Scientist: A histidine on a helix stands out among the loops and strands of this site on the MoaD family protein from Coprothermobacter proteolyticus. The binder is a nanobody, numbered sequentially rather than by an antibody scheme.

The target sequence is: MKLEVEFFATLRLKLPKPTYEVDMPEGSTVKDLMRELDRITGQPVSEELFRGDEVIPGTVLLLNGKNILHLNGIHTPLEPGKVAVFPPVAGG

The starting nanobody is: QVQLQESGGGLVQAGGSLRLSCVASGRISSSNLWVWFRQAPGKERKFVAAILYGDTLYAESVKGRFTISRDNAKNTVHLQMNSLKPEDTAVYYCHSDDTFTIPEYWGKGTQVTVSS

Predicted complex (target, then binder):
């Protein structure tokens, strides 16, 4: 399945591209996507967003406009479409 | 309690423009994600555009034609739709989501019909 992943805020500054096209197997979850994004970017993107399997407070990850906090978090099944990734605002 | 009310739908010729509005009642001030979805007859509800703080995101099919914006003073989100095509015909739904705690909310939808 095809996903377009767009990174915002500090991730947009750290990564070589703001947007990535990613092809994921059917049945993949957000967790699987995080592993693939770490691989293709060469950066620990997942560690900016999650602590273990829990969303770091302030992280916003949208799957086709829906915040995964209201779905199944990191275990949310992927769908074809757009993923928007907003890391938490550094507060201290 | 948050209630959402969409307005601005209607019938328009292809190539025309419409401006949708979504007004929230209650207290949603600064942390909300606002999303427009649309649902064509017999289809699943699909993402159109989102705004979180000052950042915007668009479905590829509307990029460059639609603009999402928000007026926090009036608790209102707008969707400016330009260069409309018959395939934009759908019921457009406003969606608001507190990124921390408050449950998601949906409007009742507003019909947009684009004739050829």
């Amino acid at each position: 399945m095809k996903l377009e992943v767009e990174f915002f805020a500090t991730l947009r500054l750290k990564l070589p591209k703001p947007t990535y096209e990613v092809d994921m197997p059917e049945g993949s979850t957000v967790k699987d996507l995080m592993r693939e994004l770490d691989r293709i970017t060469g950066q620990p993107v997942s560690e900016e967003l999650f602590r273990g399997d829990e969303v770091i407070p302030g992280t916003v990850l949208l799957l086709n406009g829906k915040n995964i906090l209201h779905l199944n978090g990191i275990h949310t099944p992927l769908e074809p479409g757009k993923v928007a990734v907003f890391p938490p605002v550094a507060g201290g | 309690q948050v209630q959402l009310q969409e307005s601005g739908g209607g019938l328009v010729q292809a190539g025309g423009s419409l401006r949708l509005s979504c007004v929230a009642s209650g207290r949603i001030s600064s942390s909300n994600l606002w999303v427009w979805f649309r649902q064509a007859p017999g289809k699943e509800r699909k993402f159109v555009a989102a705004i979180l703080y000052g950042d915007t995101l668009y479905a590829e099919s509307v990029k460059g034609r639609f603009t999402i914006s928000r007026d926090n003073a009036k608790n209102t989100v707008h969707l400016q739709m330009n260069s409309l095509k018959p395939e934009d015909t759908a019921v457009y739904y406003c969606h608001s989501d507190d990124t921390f705690t408050i449950p998601e909310y949906w409007g009742k939808g507003t019909q947009v019909t684009v004739s050829s």

Colleague: That is target His70, which meets the nanobody's CDR3 loop, while CDR2 lies against target Phe8, Val60 and Phe86. All structures and binding outcomes here are computed predictions, not assay measurements. Each design mutates the parent, meaning the best design so far.

Scientist: Is binding gained or reduced with L57R?

Colleague: Greatly reduced, in the prediction, so the parent stays. Leu57 in CDR2 rests against target Lys82, and with arginine no reliable pose emerges. Putting a positive charge beside that lysine may be the problem.

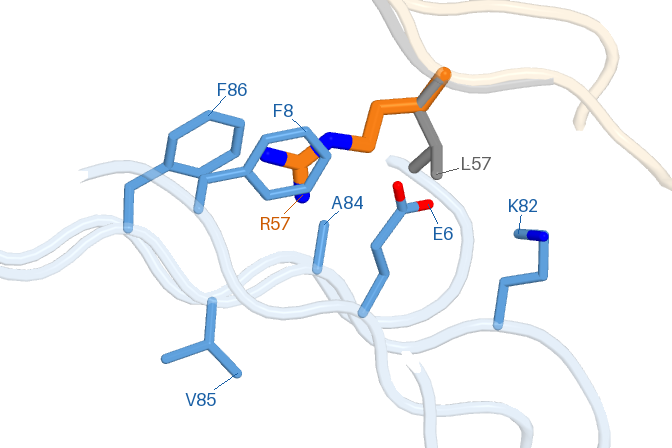
L57R is overlaid on the parent's pose near target Glu6, Phe8 and Lys82, with the old side chain gray, the new one orange and target residues blue. Each close-up shows one of several predicted models, with close polar atoms joined by dashes; the text goes by what most predictions agree on, which may be fewer bonds.

Scientist: Does binding get worse or better with T99P?

Colleague: Better, the prediction says, and this becomes the parent. Thr99 in CDR3 touches target Val60. Proline keeps that contact and adds packing and a backbone-to-backbone hydrogen bond with target Gly58. Its ring may hold the loop in a suitable shape.

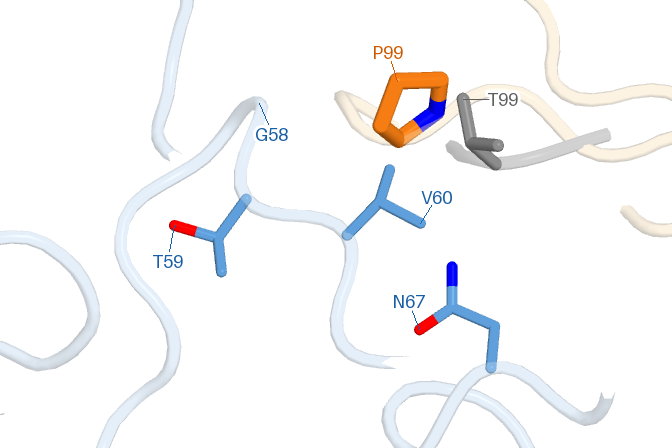
T99P is shown with target Gly58, Thr59 and Val60.

Scientist: Does the design with L33Y and D98Y bind less well than the parent?

Colleague: Yes, far less well, as modelled. Leu33 in CDR1 sits on target Leu62, and Asp98 in CDR3 grazes target Leu69. With both tyrosines, the nanobody has no dependable placement. Their bulk may crowd the interface, though either could be responsible.

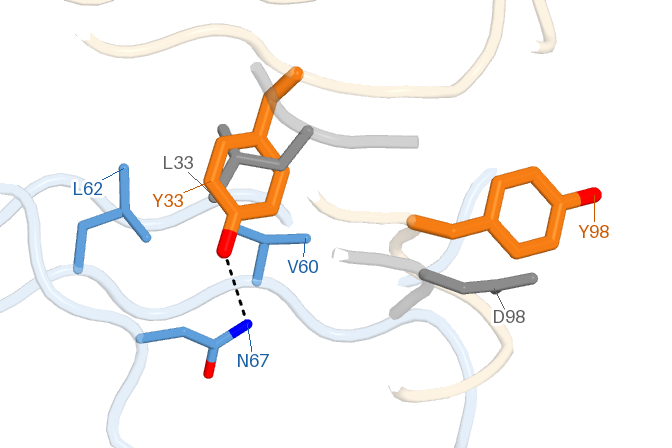
L33Y and D98Y appear with target Val60, Leu62 and Asn67.

Scientist: Is binding gained or reduced with I102L?

Colleague: Neither; predicted binding is about the same. Ile102 in CDR3 only brushes target His70, whereas leucine settles against target Leu69. These similar hydrophobic side chains seem to make an even trade, and isoleucine stays.

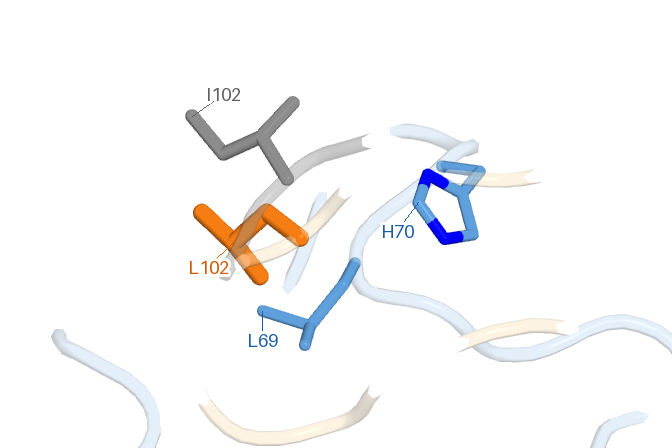
I102L is shown beside target Leu69 and His70.

Scientist: Do D55K and D97P make binding worse or better?

Colleague: Much worse, by prediction. Asp55 in CDR2 lies against target Phe8 and Phe86, while Asp97 in CDR3 hydrogen-bonds to target Asn67 and His70. The mutant finds no convincing pose. Proline's side chain cannot make those bonds, but the charge reversal at binder position 55 may also hurt.

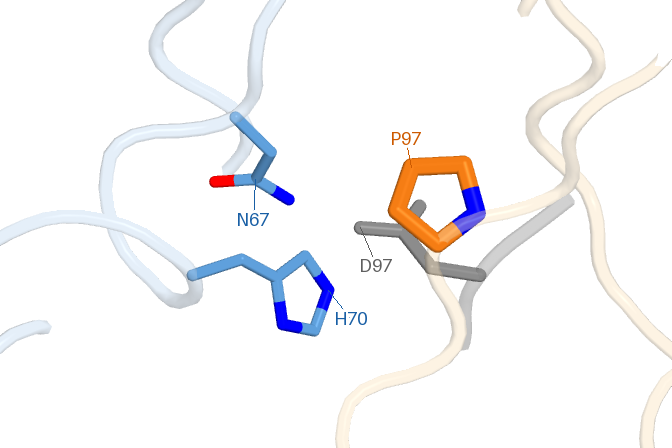
D97P is overlaid on the parent's pose beside target Asn67 and His70.

Scientist: With L57A and D97E, does the nanobody bind less well than the parent?

Colleague: No, it is predicted to bind better, and both mutations carry forward. In the parent, Leu57 only skims target Glu6, Phe8, Leu62 and Ala84; alanine packs against Phe8. Glu97 retains the hydrogen bonds to target Asn67 and His70, shifting its packing from His70 to Asn67.

Elsewhere, binder Tyr58 gains a backbone hydrogen bond to target Lys82 and binder Ile102 meets target His70, although binder Pro99 loses its backbone bond. A smaller residue in CDR2 and a longer one in CDR3 may let the nanobody reseat, but their contributions cannot be separated.

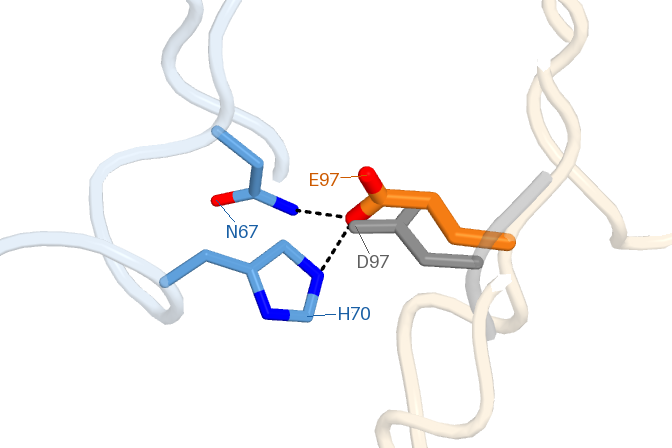
D97E is shown with target Asn67 and His70.

Scientist: Is binding gained or reduced with D98N and P103V?

Colleague: Gained, as computed, making this the parent. Neither CDR3 position holds a lasting contact with the target before or after, so contacts do not explain it. An effect on loop shape or charge is possible.

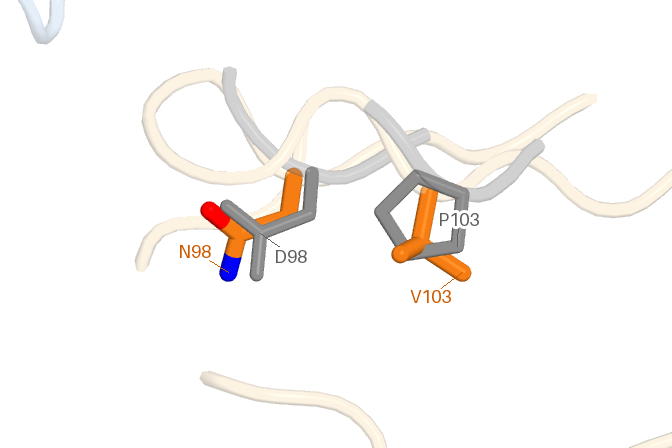
D98N and P103V are shown with no target residue close enough to draw.

Scientist: Can you tell me whether Y53L makes binding worse or better?

Colleague: Most likely neither, according to the prediction, so tyrosine stays. Both side chains at this CDR2 position lean on target Val89, suggesting that the contact needs hydrophobic surface but not an aromatic ring.

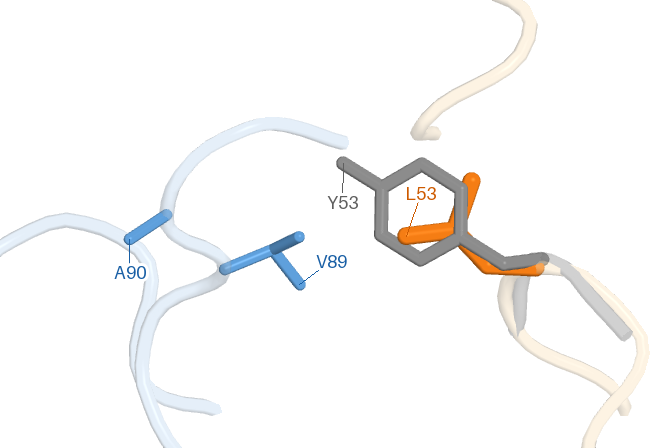
Y53L appears beside target Val89 and Ala90.

Scientist: Does the design with V35S and I102T bind less well than the parent?

Colleague: Yes, its predicted binding is weaker. In CDR1, serine loses Val35's faint touch on target Gly65. Ile102 packs against target Leu69 and His70, which threonine hardly reaches. Binder Phe37 also leaves target Lys66, though binder Glu60 gains a salt bridge to target Lys82. Lost hydrophobic packing is a plausible cause, through either mutation.

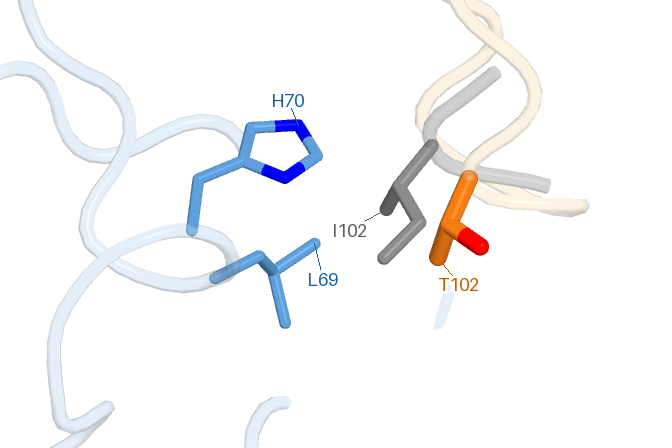
I102T is shown with target Leu69 and His70.

Scientist: Is binding gained or reduced when Y53L comes with G54E?

Colleague: Neither; it is essentially unchanged in the prediction. Leucine again preserves the contact with target Val89, and neighboring binder position 54 has no steady partner as glycine or glutamate. The parent stays.

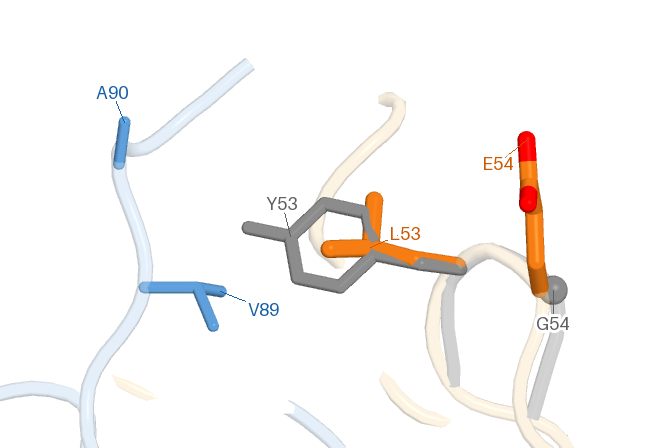
Y53L and G54E appear near target Val89 and Ala90.

Scientist: Does binding get worse or better with T56Y and E97Q?

Colleague: Far worse, as modelled. Position 56 in CDR2 grazes target Phe8 either way. Gln97 keeps the hydrogen bond to target Asn67 but now only packs against His70. Binder Glu104 picks up a hydrogen bond to that histidine, while binder Ile102 loses contact with it and binder Phe37 leaves target Lys66. The histidine may prefer an acidic partner at 97, though the tyrosine could share the blame.

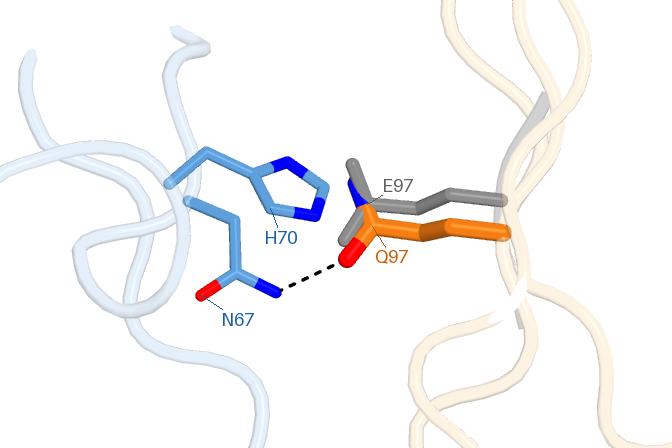
E97Q is shown beside target Asn67 and His70.

Scientist: Do L52R and D55T leave the nanobody binding less well than the parent?

Colleague: Yes, the predicted loss is large. Leu52 in CDR2 covers target Val60 and Phe86. Asp55 touches target Phe8 and Phe86 and hydrogen-bonds to the backbone of target Ala9. The mutant cannot be placed with confidence, perhaps because arginine suits that hydrophobic patch poorly, or because threonine cannot stand in for aspartate.

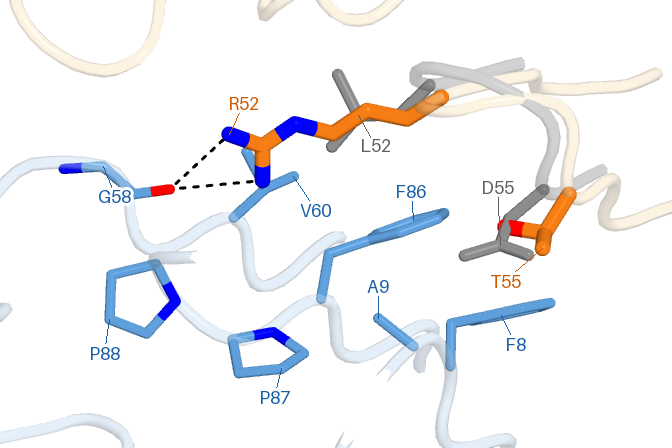
L52R and D55T appear with target Phe8, Ala9, Val60 and Phe86.

Scientist: Is binding gained or reduced with T56I and P99S?

Colleague: Reduced, by prediction. Ile56, like threonine, just brushes target Phe8. Ser99 keeps proline's contact with target Gly58 but loses Val60, and binder Ile102 comes away from target Leu69 and His70. A looser CDR3 would fit, although the serine's effect is not isolated.

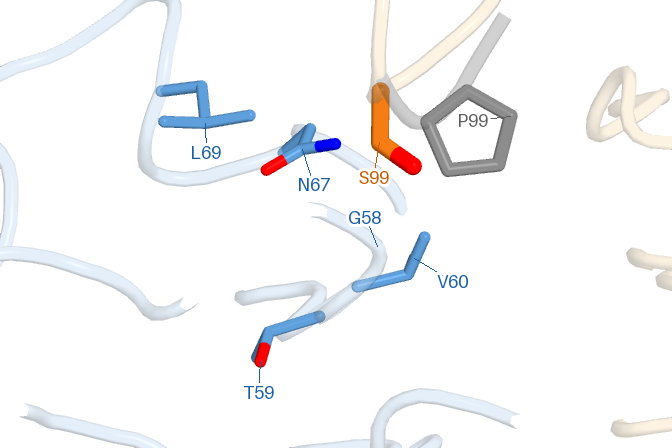
P99S is shown with target Gly58, Val60 and Leu69.

Scientist: Is binding worse or better with S31Q and F100L?

Colleague: Probably neither, as computed, so the parent stays. Position 31 in CDR1 makes no stable contact either way. Phe100 in CDR3 touches target Pro57 and Gly58, while leucine keeps only Pro57. Binder Leu33 and Asp55 lose packing on target Val60 and Phe86, respectively. Possibly in compensation, binder Lys63 gains a salt bridge to target Glu4, and binder Ile102 a backbone hydrogen bond to target His70.

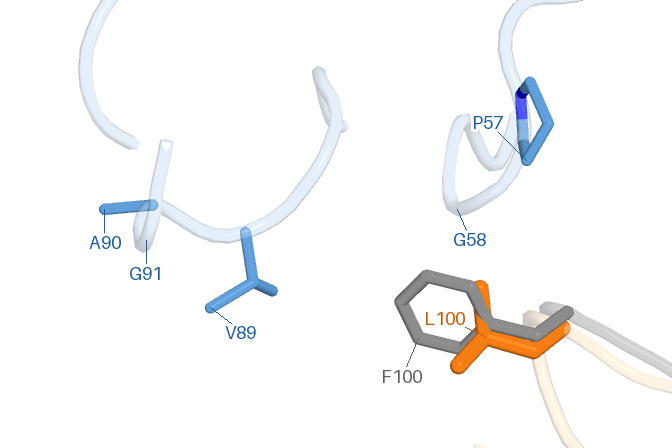
F100L appears with target Pro57, Gly58 and Val89.

Scientist: Does the design with G54E alone bind less well than the parent?

Colleague: No, it is expected to bind about as well. Neither glycine nor glutamate engages the target steadily from this CDR2 position, which may explain the tolerance. Glycine stays.

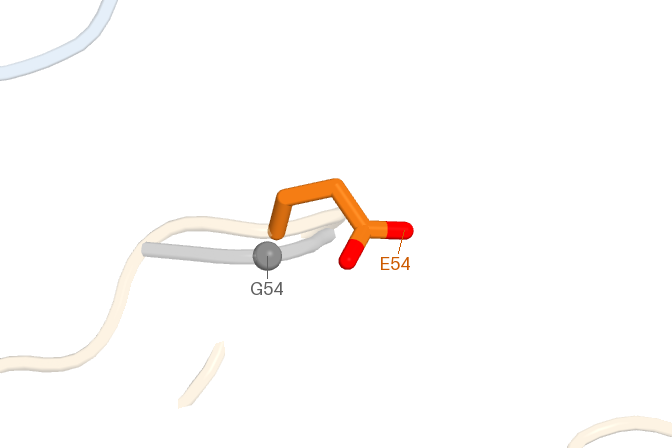
G54E is shown with no target residue near enough to draw.

Scientist: Is binding gained or reduced with L52K and D55R?

Colleague: Sharply reduced, in the prediction. Lys52 still lies on target Val60 and Phe86 and adds a hydrogen bond to the backbone of target Gly92. Arg55 keeps target Phe8 but loses Phe86 and the bond to Ala9. Binder Pro99 also leaves target Val60. New contacts, from binder Lys63 to target Glu4 and binder Glu97 to target His70, do not make up the difference. Positive charge seems unwelcome on this hydrophobic patch, though neither mutation is seen alone.

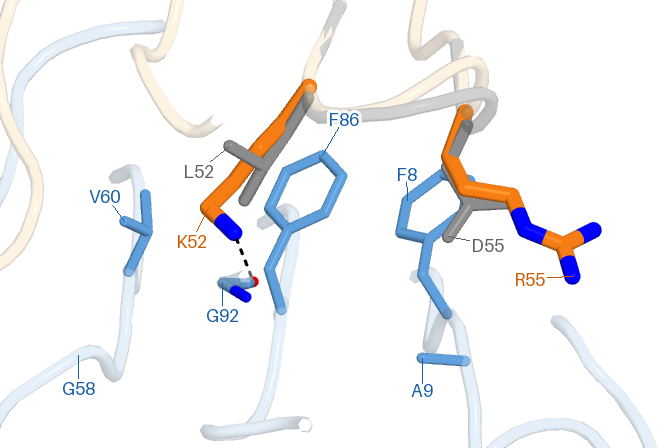
L52K and D55R appear with target Phe8, Ala9, Val60, Phe86 and Gly92.

Scientist: Do F100W and E104K make binding worse or better?

Colleague: Worse, as modelled. Both CDR3 positions keep their partners, Trp100 on target Pro57 and Gly58, and Lys104 on target His70, so the contacts leave the loss unexplained. The larger ring or the reversed charge could matter.

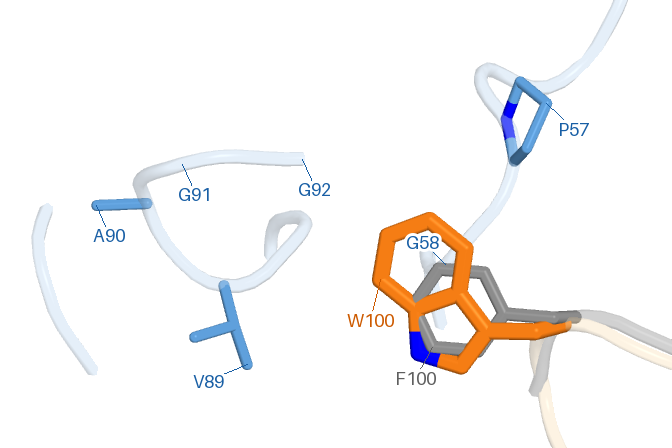
F100W is shown with target Pro57, Gly58 and Val89.

Scientist: Which design is best overall?

Colleague: The one carrying L57A, D97E, D98N, P103V and T99P. It is predicted to bind far better than the start, with a confidently modelled interface.

Its sequence is: QVQLQESGGGLVQAGGSLRLSCVASGRISSSNLWVWFRQAPGKERKFVAAILYGDTAYAESVKGRFTISRDNAKNTVHLQMNSLKPEDTAVYYCHSENPFTIVEYWGKGTQVTVSS

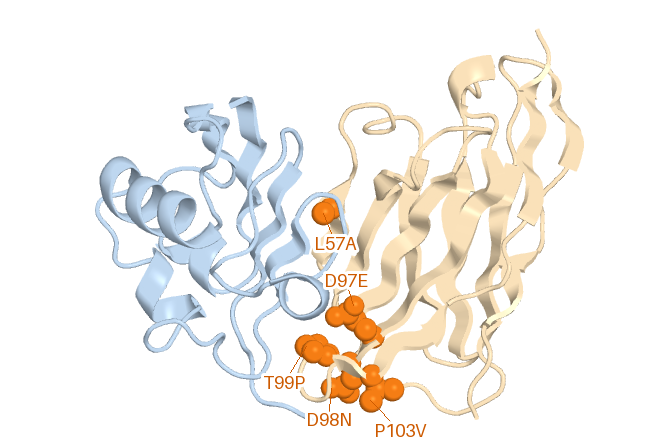
The final complex shows the target in pale blue and the binder in pale orange, with side chains that differ from the start as orange spheres.

Scientist: What does this target want from a binder?

Colleague: The predictions favor hydrophobic packing with well-placed acidic side chains. Binder Leu33 and Leu52 cover target Val60, Leu62 and Phe86, while framework Phe37 and Phe47 meet the target loop from Asn64 to Lys66. In CDR2, the favored design has Asp55 bonding to the backbone of target Ala9 and a small Ala57 against target Phe8.

In CDR3, they favor an acid at 97 for target Asn67 and His70, proline at 99 over target Gly58 and Val60, and isoleucine or leucine at 102 beside target Leu69. Of the gains, only the proline's is isolated; Asn98 and Val103 help as a pair without steady contacts. Binder positions 31, 53 and 54 tolerate the changes tried, and 100 accepts leucine.

The predictions argue against arginine at binder position 57. With less certainty, since these mutations come in pairs, they also disfavor positive charge at 52, 55 or 104, added bulk at 33, 56, 98 or 100, removing the acid at 97, and small polar side chains at 35, 99 or 102.